Target, the ribonuclease VapC from Actinomycetota: MTRYLLDTNILLYARGGEHPYRDPCRATLLASRDGRLSLEASVEVVQEYAHVLLRRGDDRATILDEVDEVRAMLRLLEFDTDVLTVTTELLWSYADLGVRDAVHAATAIEADIDRVLSTDRVFDLVHEVNRVDPTDPELMPRS

Starting binder, a nanobody: QVQLVESGGGLVQPGRSLRLSCAASGYDLSGDLVAWYRQAPGKQRELVASILSAHDIYYADSVKGRFTISRDNGKNTVYLQMNSLKPEDTAVYYCNVVFEDYWGQGTQVTVSS

In silico complex, binder last:
């Protein structure tokens, strides 16, 4: 089964309000839970998601329950010094790549995952990975 | 108190340009999904464009290549540059923080010969 590295933005769109990306992002998460997609993510995805939710000032206990639900849905990959080394190499190579996105790309590279599931087109600039859009019909061929 | 204030609307001839601004106070727009919606009389409100980050941008098919959304975090403002305006673009344009469901009051854009 093809493995995809998850970008945090997929979680944000899936949780958020009405938007053309919301339902496609929700569908990829449901497919992963049901074993129809293989979604993997850096542990940093969970931290980023929690940061966004806590910044909004919602009830902390509710937010932590949501974070736990997301954590249980994904196969999490470690952020270690090998990933950090690749992260800094990517930051040297790609001026438009932010540190958090570099961590995700580096995590994919170190785990031998060549596809990144993301709405962020910055990943189209990173030669070491291939961005897959959540609306791509190839991602969810014939439901 | 969160306020979103749209500005830059007006009456213009077809083929001209306008730049809309959405300035926020009481809320930091950085890191949020900010969208422009429009609503013409008698029609449902429709998404025009949204921005989550500099490379995470969405456009409705009807405006691709003509409209550009951008963000200036230093001014806490999101912009919609509208080029090659058509009569079909006539509507009230609303700024929306999608994740929080905050809305501005709207700014009228009228494209008429």
């Amino acid at each position: 089964m093809t493995r995809y590295l998850l970008d945090t933005n997929i979680l944000l769109y899936a949780r958020g309000g009405e938007h053309p990306y919301r339902d496609p992002c929700r569908a990829t998460l449901l497919a992963s839970r049901d074993g129809r997609l293989s979604l993997e993510a850096s542990v940093e995805v969970v931290q980023e998601y929690a940061h966004v939710l806590l910044r909004r000032g919602d009830d902390r206990a509710t937010i932590l329950d949501e974070v736990d639900e997301v954590r249980a849905m994904l196969r999490l990959l470690e952020f270690d010094t090998d990933v950090l080394t690749v992260t800094t190499e990517l930051l040297w190579s790609y001026a438009d790549l932010g540190v958090r996105d570099a961590v995700h790309a580096a995590t994919a590279i170190e785990a031998d995952i060549d596809r990144v599931l993301s709405t962020d087109r910055v990943f189209d600039l990173v030669h070491e990975v291939n961005r897959v859009d959540p609306t791509d019909p190839e991602l969810m061929p014939r439901s | 108190q969160v306020q979103l204030v749209e500005s830059g609307g007006g009456l213009v001839q077809p083929g001209r340009s306008l730049r809309l601004s959405c300035a926020a106070s009481g809320y930091d727009l950085s890191g949020d999904l900010v969208a422009w919606y429009r609503q013409a009389p008698g029609k449902q409100r429709e998404l025009v464009a949204s921005i989550l980050s500099a490379h995470d941008i969405y456009y409705a098919d009807s405006v691709k290549g003509r409209f550009t959304i951008s963000r200036d975090n230093g001014k806490n403002t999101v912009y919609l540059q509208m080029n090659s305006l058509k009569p079909e673009d006539t509507a009230v344009y609303y700024c929306n923080v999608v994740f929080e469901d905050y809305w501005g009051q709207g700014t009228q854009v009228t494209v008429s010969s």

The site is largely helical. It includes target Asn9, Leu12 and Tyr13, the stretch from Gly16 to Tyr21, a basic group of Arg55, Arg56 and Arg100, and the segment from Thr119 to Val122. Numbering is sequential along each chain and follows no antibody scheme. All structures and outcomes here are computed predictions, and none has been measured.

## Mutant 1

Q: Could H55A/Y58N give the binder a tighter hold on the target?

A: No, the predicted hold is far looser. In CDR2, Ala55 keeps the backbone hydrogen bond to target Arg121 but loses the histidine's contact with target Asp96. Binder Tyr58 lies against target His19, Pro20 and Tyr21, a surface Asn58 only grazes. Lost packing probably hurts, though neither edit is isolated. The start remains the running best.

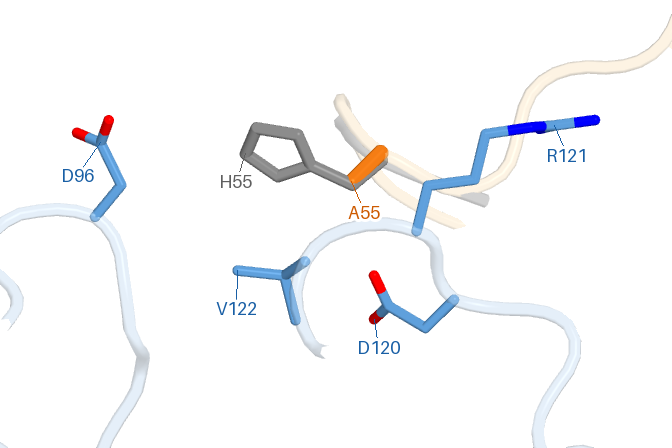
H55A near target Asp96, Asp120, Arg121 and Val122, with the old side chain gray, the new one orange and target residues blue. Throughout, dashed lines are the polar contacts of just the one model drawn; the text follows the consensus of the predictions, so the two can differ.

## Mutant 2

Q: Is S30D/S50G a poorer binder than the running best?

A: Yes, it is predicted to be poorer. Binder Asp30 gains a hydrogen bond from its backbone to target Arg55, but Gly50 lacks the hydroxyl that bonds to target His19. Binder Tyr58 also loses target Tyr21. These losses seem to outweigh the gain.

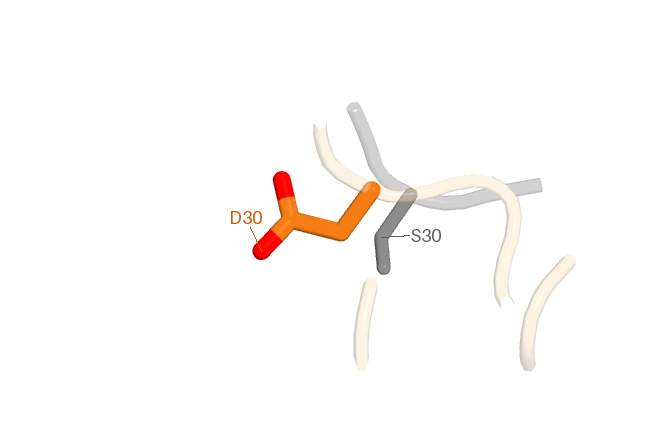
S30D, with no target residue near enough to draw.

## Mutant 3

Q: Would G31D/S50F/Y58W/F99M compromise the binder's hold?

A: Yes, a weaker hold is expected. Binder Asp31 adds a salt bridge to target Arg55, and Phe50 trades the hydrogen bond to target His19 for broader packing. Trp58 loses target His19, Met99 leaves target Leu12 and Gly16, and binder Tyr37 no longer bonds to the backbone of target Glu18. The added aromatic bulk may not repay the lost hydrogen bonds.

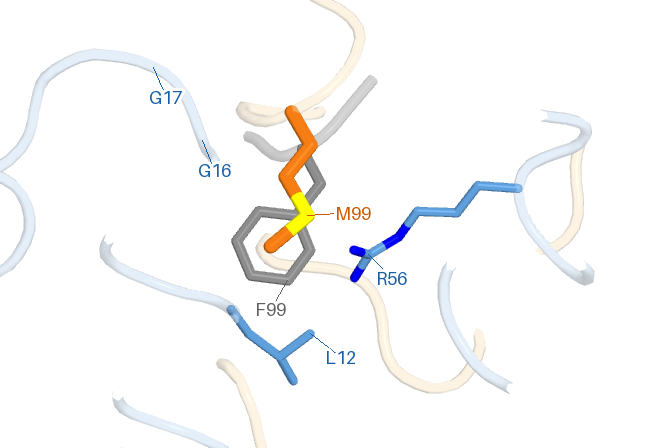
F99M with target Leu12, Gly16, Gly17 and Arg56.

## Mutant 4

Q: Where does G31E/L33I/S53T/F99N belong: stronger binder, weaker binder or no change?

A: Stronger binder, as modelled, and it becomes the running best. Where Gly31 offers no side chain, Glu31 in CDR1 forms salt bridges with target Arg55 and Arg100 and a hydrogen bond with target His51. Ile33 keeps target Tyr13 while exchanging His19 for Leu12, and Thr53 preserves the hydrogen bond to target Asp120. Asn99 gives up the phenylalanine's packing against target Leu12 and Gly16. An acid suits this basic patch, but the credit belongs to the four edits together.

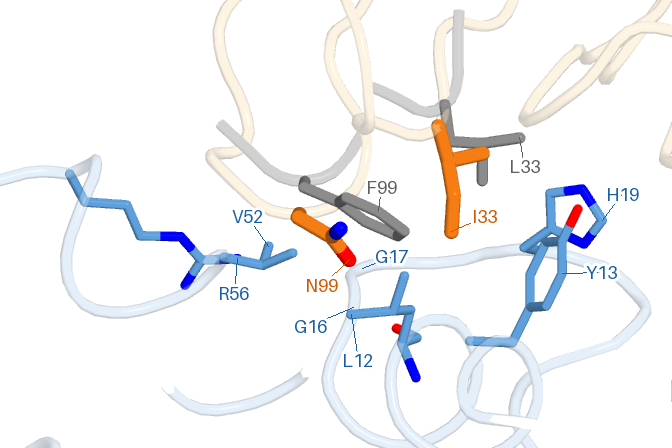
F99N and L33I with target Leu12, Tyr13, Gly16, His19 and Arg56.

## Mutant 5

Q: Does I33N/Y58G affect binding?

A: It seems to: predicted binding weakens sharply. The mutant cannot be placed reliably, so its contacts are unknown. In the running best, Ile33 covers target Leu12 and Tyr13, and Tyr58 covers target His19 to Tyr21. A polar amide and a glycine plausibly undo both hydrophobic contacts.

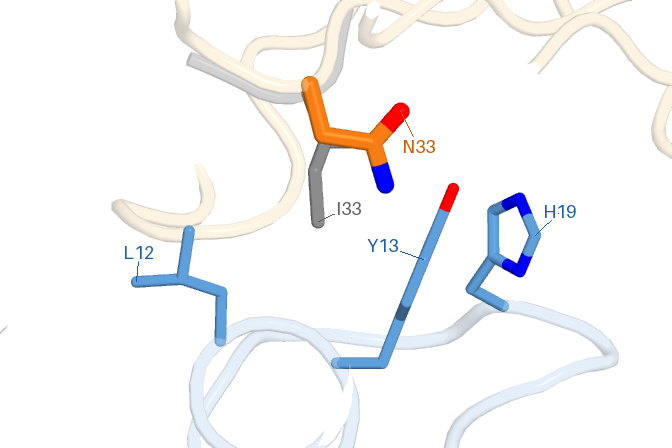
I33N with target Leu12, Tyr13 and His19.

## Mutant 6

Q: Could Y58L/E100I tighten the hold on the target?

A: Yes, the computed hold is tighter, and both edits join the running best. Leu58 retains target Pro20 and Tyr21, while binder Val98 picks up target His19, which the tyrosine covered. Ile100 still rests against target Arg56, without the glutamate's salt bridge but also without its negative charge near target Asp58. Relief of that repulsion may contribute.

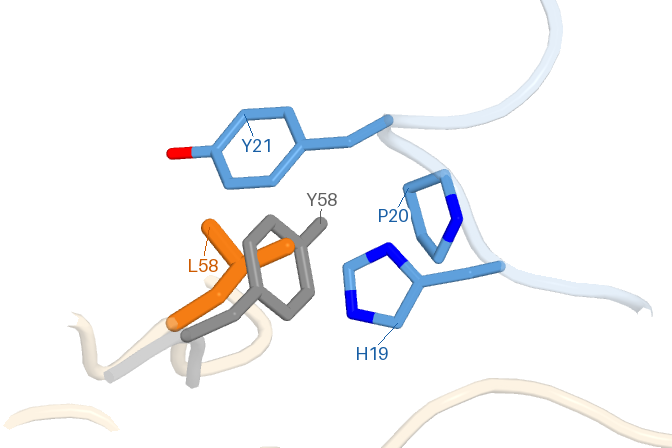
Y58L with target His19, Pro20 and Tyr21.

## Mutant 7

Q: Is Y27D/E31R/S50N/N99L a poorer binder than the running best?

A: Yes, far poorer in the prediction. Binder Arg31 puts a positive charge beside target Arg100, where Glu31 makes a salt bridge. Binder Asp56 also loses target Tyr13, and Leu58 loses target Pro20. Repulsion and disturbed CDR2 contacts probably outweigh the gains: Asp27 meets target Arg55, Asn50 adds a hydrogen bond to target Tyr13, and Leu99 settles among target Leu12, Arg15, Tyr49, Val52 and Arg56.

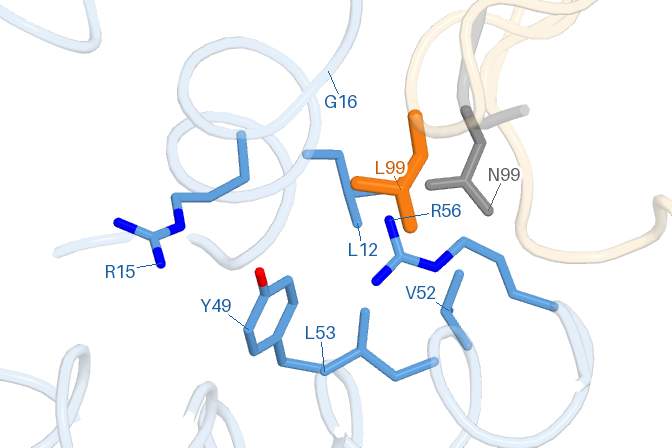
N99L with target Leu12, Arg15, Tyr49, Val52 and Arg56.

## Mutant 8

Q: Would D28T/E31D compromise the hold?

A: Unlikely; the predicted hold stays about the same. Binder position 28 bonds to target Arg55 through its backbone, so threonine can serve too. The shorter Asp31 loses the links to target His51 and Arg100, while binder Tyr27 gains a hydrogen bond to target Arg55, perhaps compensating. Neither edit is kept.

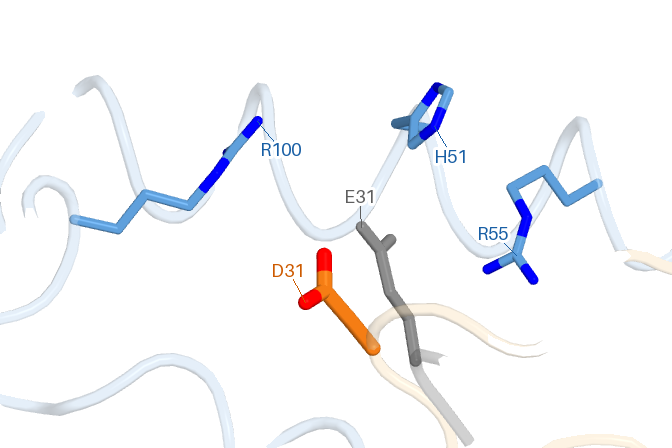
E31D with target His51, Arg55 and Arg100.

## Mutant 9

Q: Is T53I/D56S a stronger binder, a weaker binder or unchanged?

A: A much weaker binder, as computed. Binder Asp56 hydrogen-bonds to target Asn9, Tyr13 and Thr119, and of these the shorter Ser56 reaches only Thr119. Ile53 touches target Asp120 but has no hydroxyl to bond with it. Thinning this polar network is the likely cause.

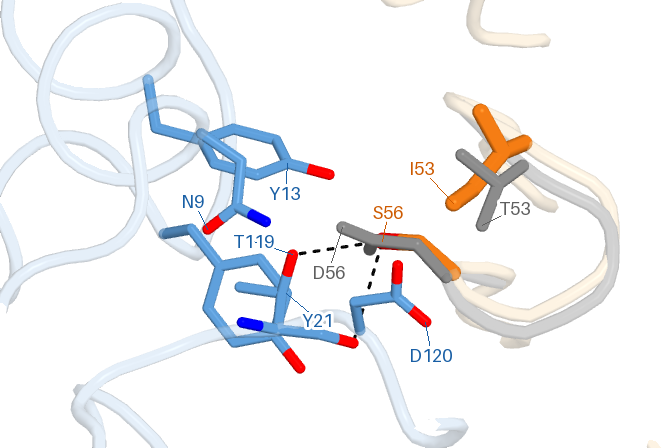
D56S and T53I with target Asn9, Tyr13, Thr119 and Asp120.

## Mutant 10

Q: Does L52S/D56Q change how well the nanobody binds?

A: Apparently so: modelled binding weakens greatly. Ser52 gives up the leucine's fit against target Asn9 and Leu12. Gln56 bonds to the backbone of target Arg121 instead of the aspartate's partners. Binder Thr53 and His55 also lose their hydrogen bonds, suggesting that the disturbance spreads along CDR2.

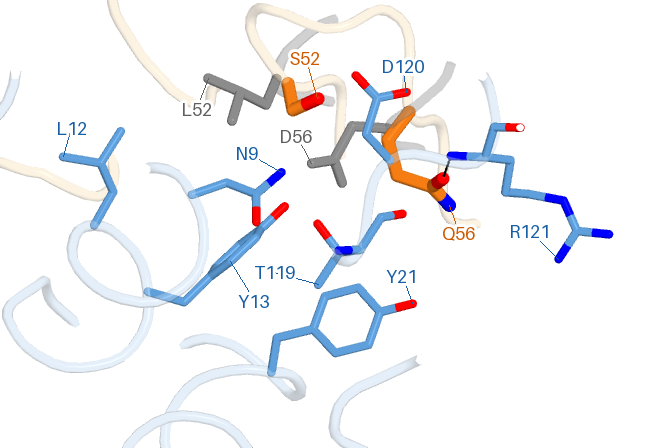
D56Q and L52S with target Asn9, Leu12, Tyr13, Thr119 and Arg121.

## Mutant 11

Q: Could D28E/I33L/D56R/L58F give a tighter hold?

A: No, the expected hold is far looser. No dependable arrangement emerges, so contacts cannot explain the result. Binder Arg56 is a reasonable suspect, since a long cation replaces a compact hydrogen-bond acceptor, but the other edits may share the blame.

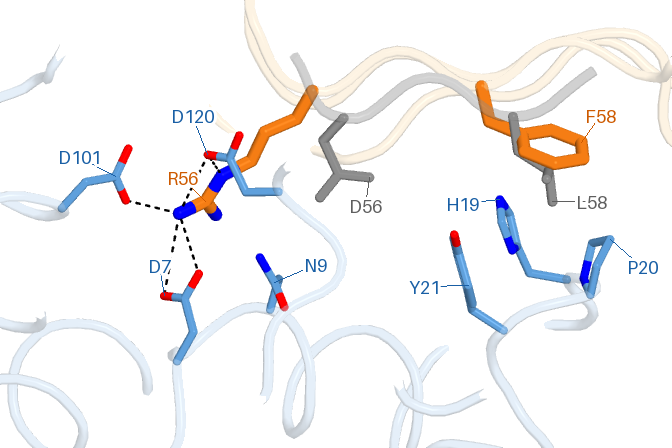
D56R and L58F with target Asn9, His19, Pro20, Tyr21 and Asp120.

## Mutant 12

Q: Does D28L/E31I bind more poorly than the running best?

A: No, it is predicted to be roughly equivalent. Leu28 loses the backbone bond to target Arg55, and Ile31 leans on that arginine instead of bonding to target His51 and Arg100. New contacts, including binder Tyr27 with target Arg56 and binder Leu52 with target Tyr13, may offset this. The Glu31 salt bridge again looks dispensable, and the running best stands.

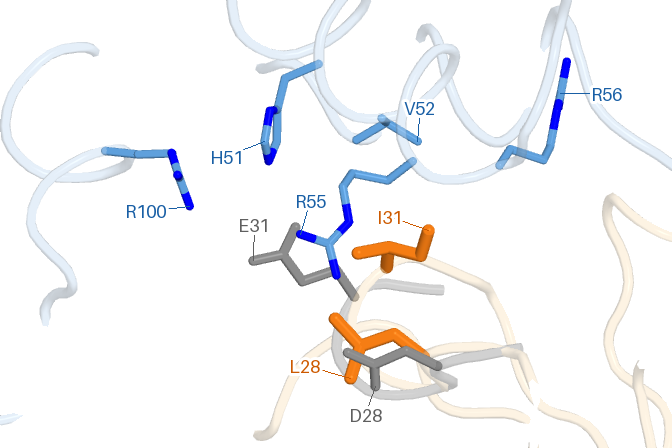
E31I and D28L with target His51, Arg55, Arg56 and Arg100.

## Mutant 13

Q: Would E31F/D56E be likely to compromise the hold?

A: Yes, severely, according to the prediction. Phe31 only brushes target Arg100. Glu56 keeps the aspartate's hydrogen-bond partners, but binder Leu52 loses target Leu12, and binder Thr53 and Ile57 lose their bonds to target Asp120 and Arg121. Since position 31 tolerates some other replacements, the extra methylene at 56 may be displacing CDR2, although a cost from Phe31 cannot be excluded.

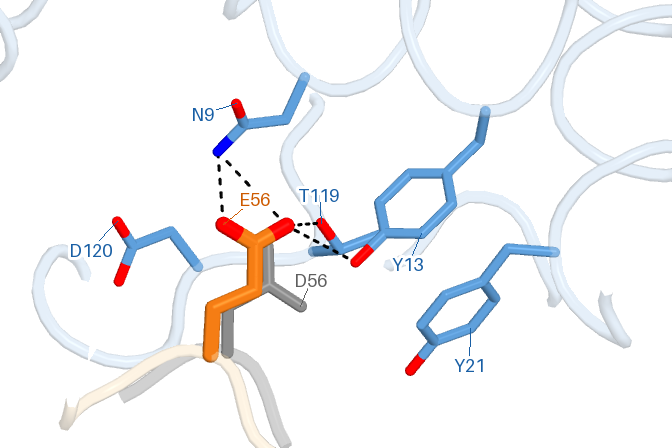
D56E with target Asn9, Tyr13, Tyr21, Thr119 and Asp120.

## Mutant 14

Q: Which describes D28L/D56G/N96V/N99Y: stronger, weaker or no change?

A: Weaker, by a large predicted margin. Gly56 removes the side chain that bonds to target Asn9, Tyr13 and Thr119, probably the main cost. Leu28 loses its bond to target Arg55, Val96 makes no lasting contact, and binder Glu31 loses its salt bridge. Tyr99 packs broadly and hydrogen-bonds to target Arg56, yet fails to rescue the mutant.

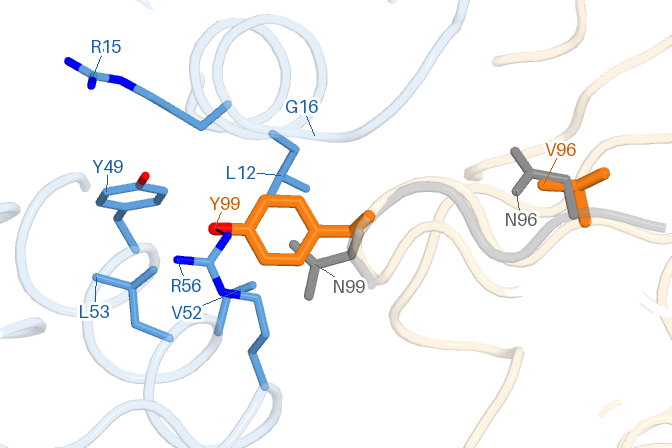
N99Y and N96V with target Leu12, Arg15, Tyr49, Val52 and Arg56.

## Mutant 15

Q: Does D56Y/L58N have any effect on binding?

A: It appears to: computed binding falls steeply, and the placement is too uncertain to read contacts from. Plausibly, a bulky Tyr56 cannot fit the aspartate's polar niche, while Asn58 is a poor partner for the rings of target Pro20 and Tyr21.

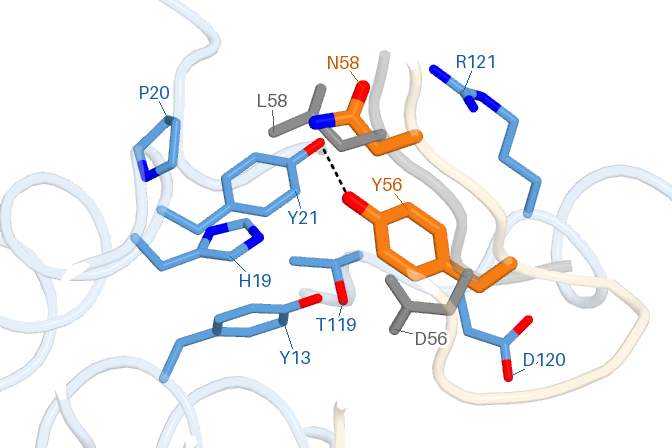
D56Y and L58N with target Tyr13, Pro20, Tyr21, Thr119 and Asp120.

## What the predictions favor

The best design overall is mutant 6, which carries G31E/L33I/S53T/Y58L/F99N/E100I relative to the start. It is predicted to bind better than the start, with a confidently modelled interface.

Final sequence: QVQLVESGGGLVQPGRSLRLSCAASGYDLSEDIVAWYRQAPGKQRELVASILTAHDILYADSVKGRFTISRDNGKNTVYLQMNSLKPEDTAVYYCNVVNIDYWGQGTQVTVSS

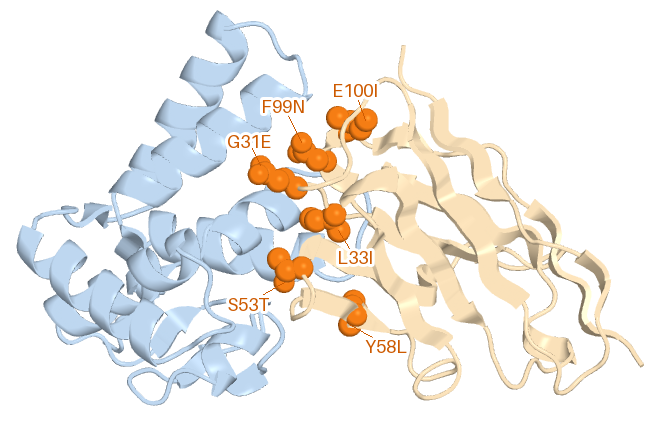
The final complex, with the target pale blue, the binder pale orange and side chains that differ from the start as orange spheres.

The predictions favor an interface centred on the binder's CDR2, with aspartate at 56 bonding to target Asn9, Tyr13 and Thr119 despite the nearby charge of target Asp120. Every mutant replacing it fares far worse, even with glutamate, though each carries other edits too. Around it, they favor small hydroxyl side chains at 50 and 53 for target His19 and Asp120, with binder Leu52 and His55 retained.

They also favor hydrophobic side chains at binder 33 and 58, where isoleucine covers target Leu12 and Tyr13 and leucine covers target Pro20 and Tyr21. Binder Glu31 and Ile100 each accompany a gain, although positions 28 and 31 leave room for alternatives.

The changes to avoid, on these predictions, are replacing binder Asp56, putting asparagine or glycine at 58, and setting a positive charge beside target Arg100. Extra packing at binder 99 does not appear to make up for a disturbed CDR2.